Side-chain changes in a minibinder against a Glaciimonas HPt domain

The site on this target, a histidine-containing phosphotransfer (HPt) domain from Glaciimonas, poses a mixed chemical problem. Its helices present leucine, isoleucine and phenylalanine among small serines, threonines and alanines, beside a loop bearing glycine and aspartate. A binder must cover the nonpolar surface without stranding polar groups that would otherwise face water.

Target sequence: MNQANSYIYIDPLVLFNATGGDIESFRSLSHTFLEIAPPMFERLKTAILVGDAKLIGREIHSFRGTTALVGAIQLTSSLVELEQLVQDQGVSYLAQHIGKLWLLFCLVTQEVKDSIMYFQGDLG

Starting design, a helical binder of 68 residues: MRYTDRELIRALRRLRRAIRRAPSGREYRRIIRRLERMIRNPDLSEFQKALVANLLQEAIRKLEAEAA

Here is the predicted structure of the unmutated complex.
């Protein structure tokens, strides 16, 4: 599968340009994303299941700042829409969205992993 | 407040450009102090702080190389 210019769920150029085009920094930060983003998703999921509107807002804000930097426009937009849904309908309707968020997050995570291997190049 | 993602990236790009022009040791230390303040900003996410720290490490390495 061609992965150089066919990323659907991330834009690796966002992070790459943020590092000033430094491949080692891009790889290191991409690994950091893979380490810190799953716990952030779990915290948001927990906040939704508990129904704590303030905690949900804090976790959405933090997670958006993280997903935007890997260029995950669809996931980031879904988080913005979730925040709006809390305002419009309260916290009771959020749990039914967890599965779709999880799927999108898994796709984002998979593409971040792919981008590390593509930019590494040497071992593949 | 805080940074939008675009504002953070723009700020880091400007600071990176300044570091790569090999400024004086005084200028390196000024940039380092600014980056250290950014890392302490509670409005930045953990990943945004990692991005700032990456540039901070570059600035420190360059300052140390000039002191050698």

All structures and all effects on binding come from a model's predictions of the interface, and none is measured. Every change is in the binder, and each mutant is compared with the parent, meaning the best design up to that point.

(1) Arg16→Tyr with Arg20→Tyr is predicted to be very harmful. In the parent, both arginines reach from helix 1 to the target's backbone: Arg16 hydrogen-bonds to Ala18 and Thr19 while lying against Thr19 and Gly20, and Arg20 hydrogen-bonds to Gly20. The mutant has no reliable placement on the target. Rigid rings probably cannot replace these flexible donors, though the two changes cannot be judged separately.

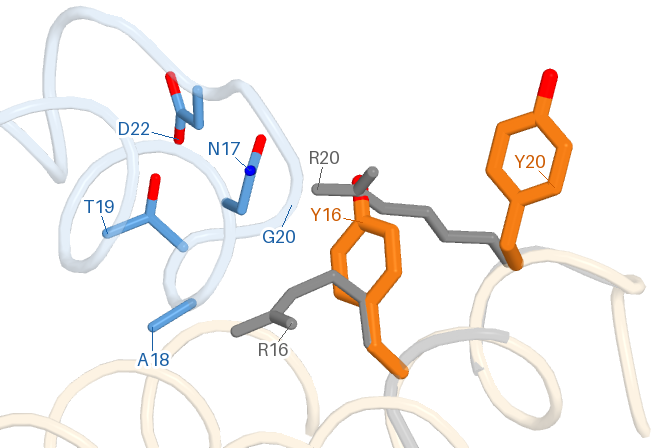
Arg16→Tyr and Arg20→Tyr overlaid on the parent's pose near target Ala18, Thr19 and Gly20, with old side chains gray, new ones orange and target residues blue. Only one of the repeated predictions is pictured each time, with dashes for its possible hydrogen bonds; the discussion ignores those that don't recur across predictions.

(2) With Asp43→Asn, Phe47→Met and Leu51→Phe, computed binding goes down. The parent's Phe47, on helix 3, nestles among target Leu15, Leu29, Thr32, Phe33, Ile36, Thr66, Leu69 and Val70. Leu51 covers target Ala18 and Leu69, while the loop residue Asp43 only grazes target His61. The mutant's position is uncertain. Methionine may fill the hollow less well than a ring, or Phe51 may crowd its edge.

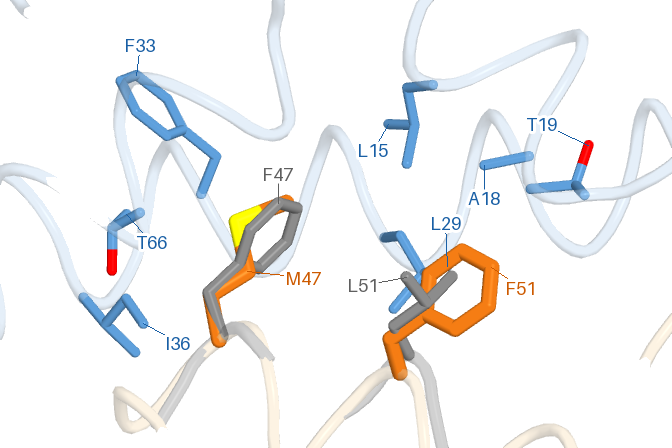
Phe47→Met and Leu51→Phe with target Leu15, Ala18, Leu29, Phe33 and Ile36.

(3) For Arg16→Glu alone, the predicted effect is strongly negative, and no dependable complex emerges. Glutamate cannot donate the hydrogen bonds that arginine makes to the backbone of target Ala18 and Thr19, and its charge would be unwelcome beside carbonyl oxygens. The outcome suggests that this spot needs a long, positively charged donor.

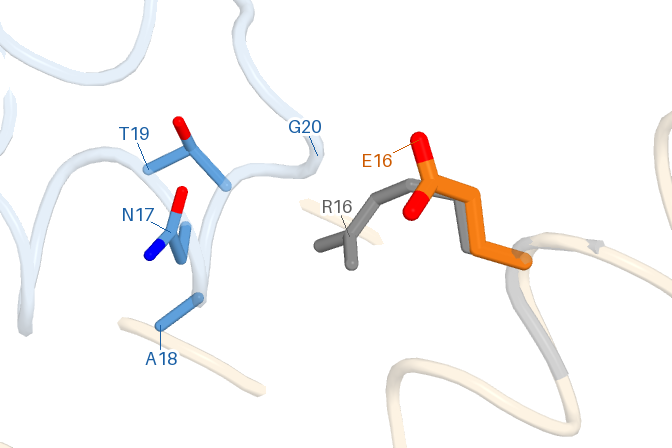
Arg16→Glu overlaid on the parent's pose beside target Ala18, Thr19 and Gly20.

(4) The Ser45→Thr mutant is predicted to bind worse. Ser45, in the loop before helix 3, rests on target Ser62 and hydrogen-bonds to target Thr66. Threonine keeps the hydroxyl, yet the binder no longer docks convincingly. The added methyl may lack room or turn the hydroxyl away.

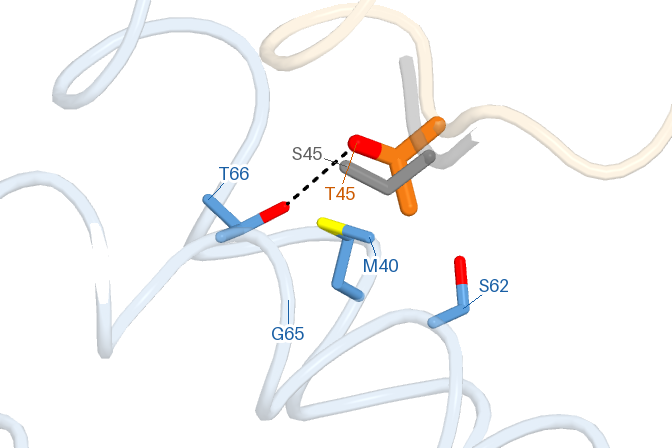
Ser45→Thr near target Ser62, Gly65 and Thr66.

(5) Gly25→Pro, Asn54→Arg and Lys62→Arg together have a negative predicted effect. Of the original residues, only Asn54 on helix 3 steadily engages the target, hydrogen-bonding to its Ser25 and touching its Leu29. The mutant's arrangement is unresolved. Arginine may be too long at position 54, although proline could also disturb helix 2.

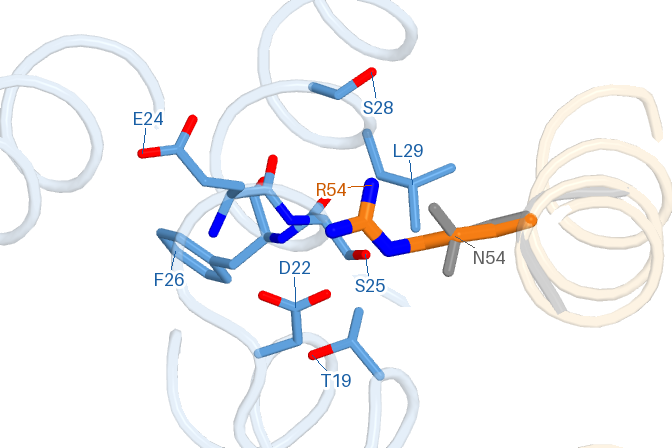
Asn54→Arg overlaid on the parent's pose near target Asp22, Ser25 and Leu29.

(6) Computed binding goes down sharply with Ile9→Met and Arg16→Trp. The parent's Ile9, on helix 1, lies over target Ala18 and Leu69, and the mutant yields no trustworthy structure for comparison. Like tyrosine and glutamate, tryptophan is unlikely to reproduce the backbone hydrogen bonds of Arg16. That could account for the loss, leaving the effect of Met9 unknown.

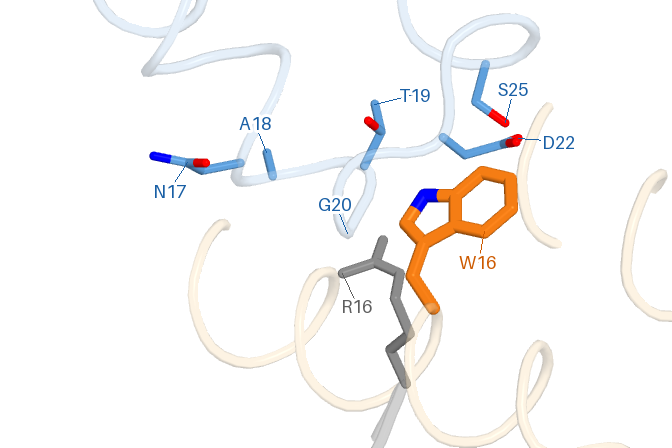
Arg16→Trp beside target Ala18, Thr19 and Gly20.

(7) The mutant carrying Phe47→Tyr and Leu51→Gly is predicted to bind much worse, and it cannot be placed with confidence. Tyrosine would bring a hydroxyl into the largely nonpolar hollow around target Leu29, Phe33 and Ile36. Glycine removes the side chain covering target Ala18 and Leu69 and tends to loosen a helix. Either could be responsible.

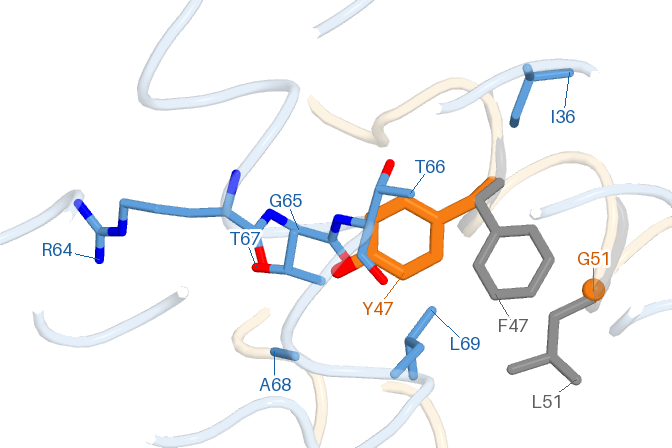
Phe47→Tyr and Leu51→Gly overlaid on the parent's pose near target Ile36, Thr66 and Leu69.

(8) Glu46→Gln is predicted to be harmful. Glu46, at the start of helix 3, only brushes target Ile36, and that slight contact does not explain why the mutant lacks a settled position. Since glutamine preserves the shape, the missing charge may matter, perhaps because the target's Arg43 lies nearby.

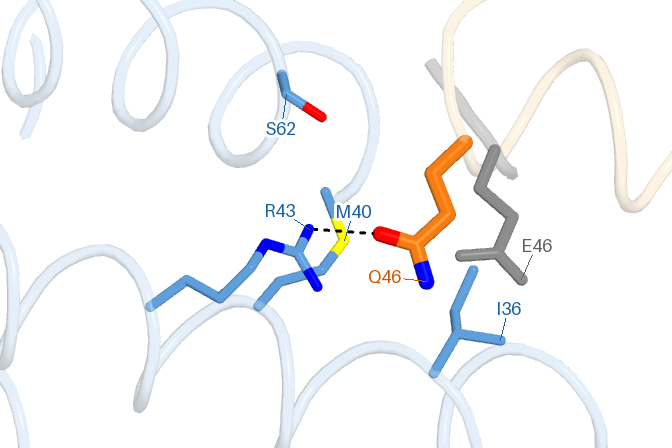
Glu46→Gln with target Ile36, Met40 and Arg43.

(9) With Glu58→Lys, computed binding goes up substantially. The glutamate, on helix 3, has no lasting contact with the target. Lysine forms a salt bridge with target Asp22 and hydrogen-bonds to target Ser25 and the backbone of target Thr19. Reversing the charge probably turns a repulsion from Asp22 into an attraction. This mutant becomes the parent.

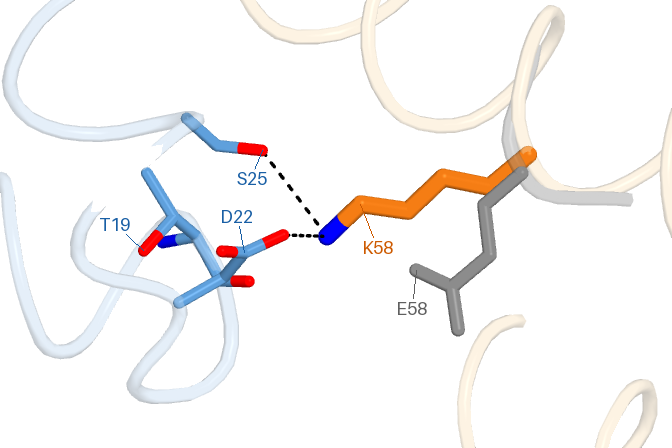
Glu58→Lys with target Thr19, Asp22 and Ser25.

(10) Ile9→Val is predicted to be harmless, with binding about the same. The shorter side chain still meets target Ala18 but no longer reaches target Leu69, so that second contact appears dispensable. The parent keeps its isoleucine.

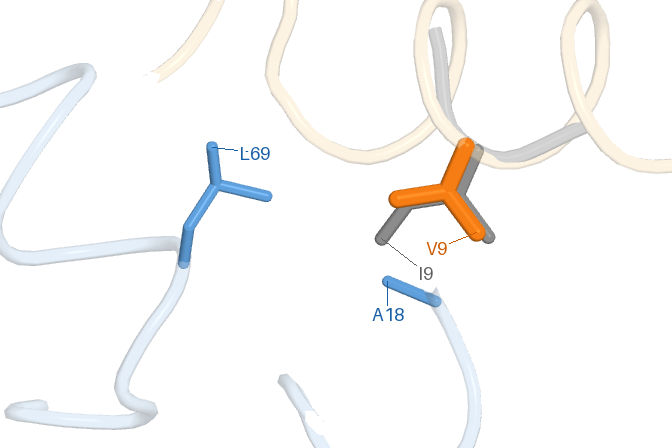
Ile9→Val with target Ala18 and Leu69.

(11) The predicted effect of Glu46→Arg is strongly negative. The parent's light touch on target Ile36 gives way to a complex with no well-defined geometry. Glutamine and arginine both remove the negative charge, and arginine might additionally repel target Arg43. This fits a preference for an acid here, although no salt bridge is seen in the parent.

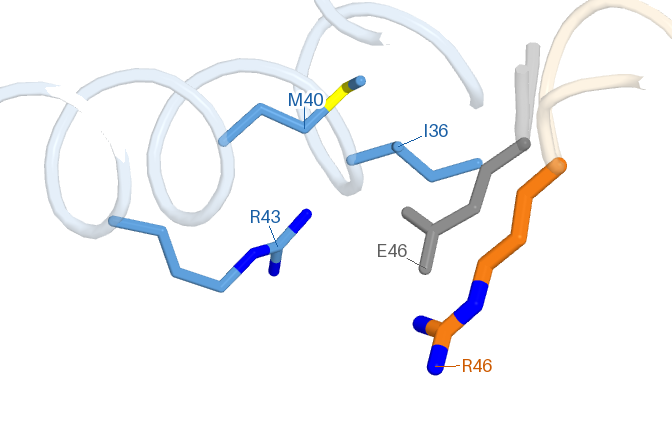
Glu46→Arg with target Ile36, Met40 and Arg43.

(12) Asp5→Asn with Lys62→Ala is predicted to be helpful. Asp5, early in helix 1, leans on target Ala68, whereas Asn5 hydrogen-bonds to the backbone of target Gly65 and lies against target Leu69. Position 62 stays clear of the target. Elsewhere, Asn54 settles against target Ser25, while Ile9 loses target Leu69, Phe47 loses target Val70, and Ser45 gives up its hydrogen bond to target Thr66. An amide can donate where a carboxylate cannot, which plausibly explains the gain, but Ala62 may contribute. Both changes are carried forward.

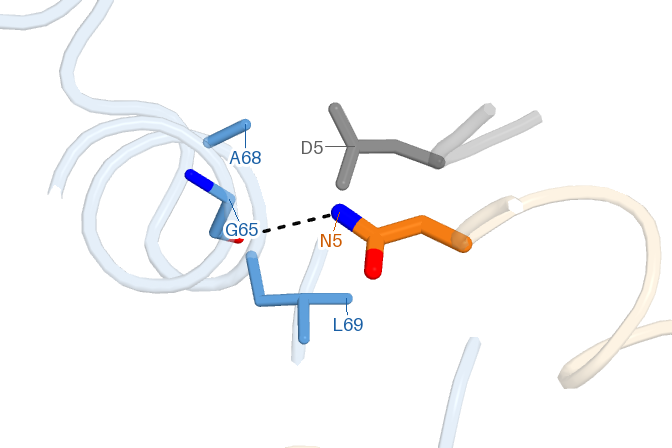
Asp5→Asn with target Gly65, Ala68 and Leu69.

(13) Combining Arg2→Leu, Ile9→Tyr and Ala50→Val sends computed binding far down. In the parent, Arg2 near the amino terminus hydrogen-bonds to target His61, Ile9 sits on target Ala18, and Ala50 on helix 3 skims target Leu29 and Thr32. The mutant finds no reliable fit. Leucine cannot make that hydrogen bond and the other changes add bulk, so the cause is ambiguous.

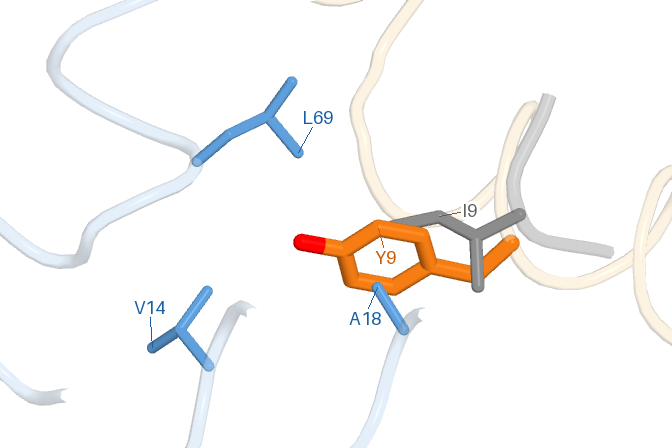
Ile9→Tyr near target Val14, Ala18 and Leu69.

(14) The mutant with Ile9→Val, Arg13→Asp and Asp43→Tyr is predicted to bind better. Val9 retains the contact with target Ala18. Asp13, on helix 1, just reaches target Gly20, where arginine had no steady partner, and neither residue at position 43 holds on to the target. These contacts do not explain the gain. Valine alone was neutral in an earlier parent, which hints at the other changes without distinguishing them. All three enter the new parent.

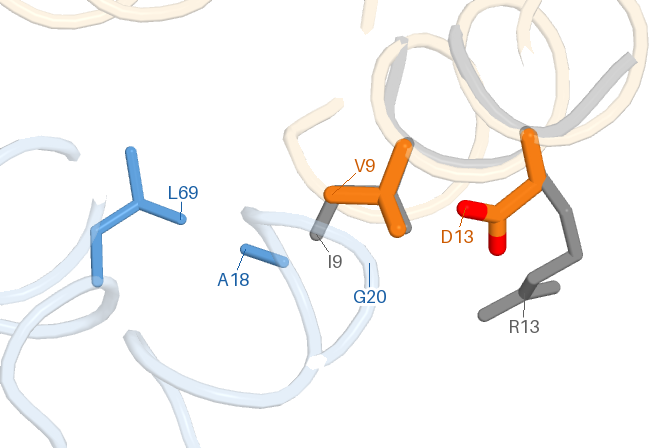
Ile9→Val and Arg13→Asp with target Ala18, Gly20 and Leu69.

(15) Asn5→Pro with Leu56→Ala is predicted to be highly harmful. Proline touches target Ala68 but forfeits the hydrogen bond to target Gly65 and the contact with target Leu69. Position 56, on helix 3, is away from the target in both designs. Ser45 regains target Ser62 and Thr66, and Leu51 regains target Leu69, without making up the loss. The missing amide is a likely cause, though trimming Leu56 might also weaken the binder's own fold.

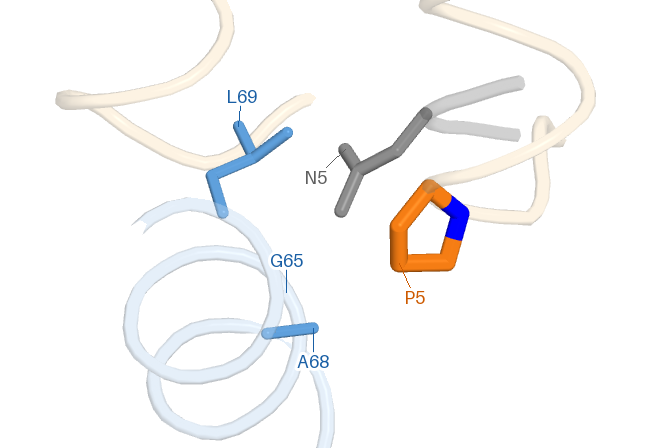
Asn5→Pro with target Gly65, Ala68 and Leu69.

(16) Asn54→His alone has a large negative predicted effect. Asparagine hydrogen-bonds to target Ser25 and fits against both Ser25 and Leu29, while the histidine mutant has no credible docking arrangement. Taken with the earlier arginine mutant, this suggests that the space suits a compact polar group and little more.

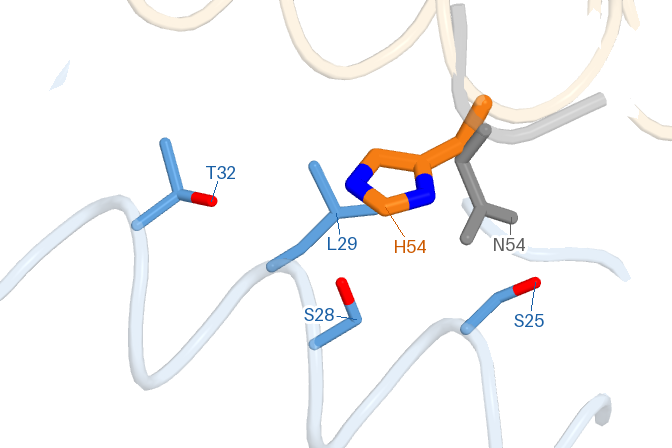
Asn54→His with target Ser25, Ser28, Leu29 and Thr32.

(17) With Ala50→Val by itself, the design is predicted to bind far worse, and its position on the target becomes uncertain. Alanine makes only glancing contact with target Leu29 and Thr32, but the gap is probably too narrow for a branched side chain, which also suits a helix less well. This change might have been enough to cause the loss in mutant 13.

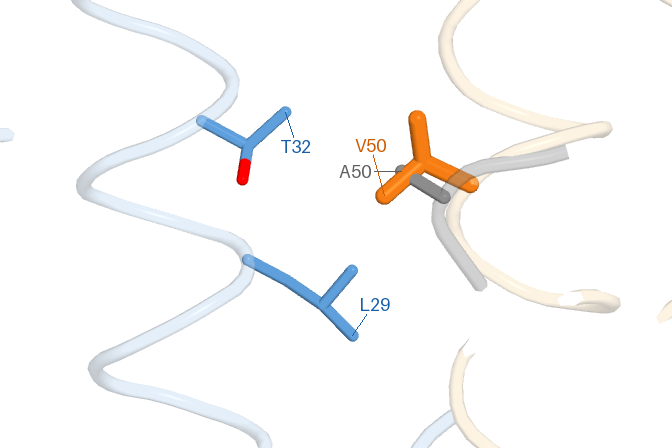
Ala50→Val with target Leu29 and Thr32.

The best design overall is mutant 14, which carries Asp5→Asn, Ile9→Val, Arg13→Asp, Asp43→Tyr, Glu58→Lys and Lys62→Ala. It is predicted to bind far better than the starting design, and its interface is modelled with confidence.

Final sequence: MRYTNRELVRALDRLRRAIRRAPSGREYRRIIRRLERMIRNPYLSEFQKALVANLLQKAIRALEAEAA

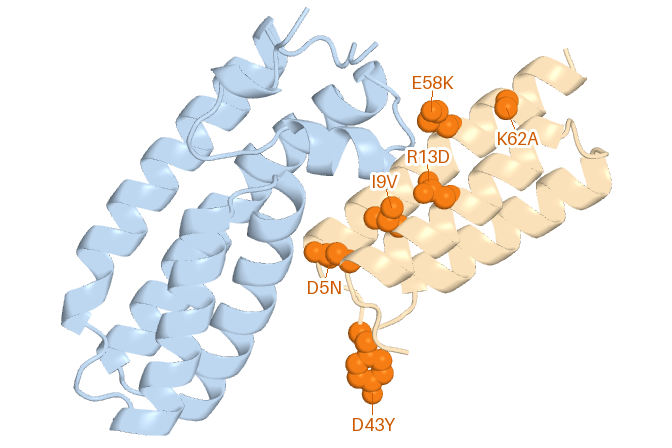
The whole final complex, with the target pale blue, the binder pale orange and the side chains that differ from the start as orange spheres.

For this target, the predictions favor a nonpolar center flanked by well-placed hydrogen-bond donors. The binder's Phe47 fills the hollow formed by target Leu15, Leu29, Thr32, Phe33, Ile36, Thr66 and Leu69, while Leu51 and a valine or isoleucine at position 9 cover target Ala18. Around them, the favored binder residues are Arg16 for the backbone of target Ala18 and Thr19, a compact Asn54 for target Ser25, and Lys58, whose salt bridge to target Asp22 persists in the final design. Asn5 supplies a donor for the backbone of target Gly65, although its benefit, like the need for Phe47 and Leu51, is inferred from mutants with several changes.

The predictions argue against an acid at binder positions 16 or 58, aromatic replacements for Arg16, loss of the negative charge at Glu46, and added bulk at Ser45, Ala50 or Asn54. Even residues that scarcely meet the target, such as Glu46 and Ala50, can be costly to change.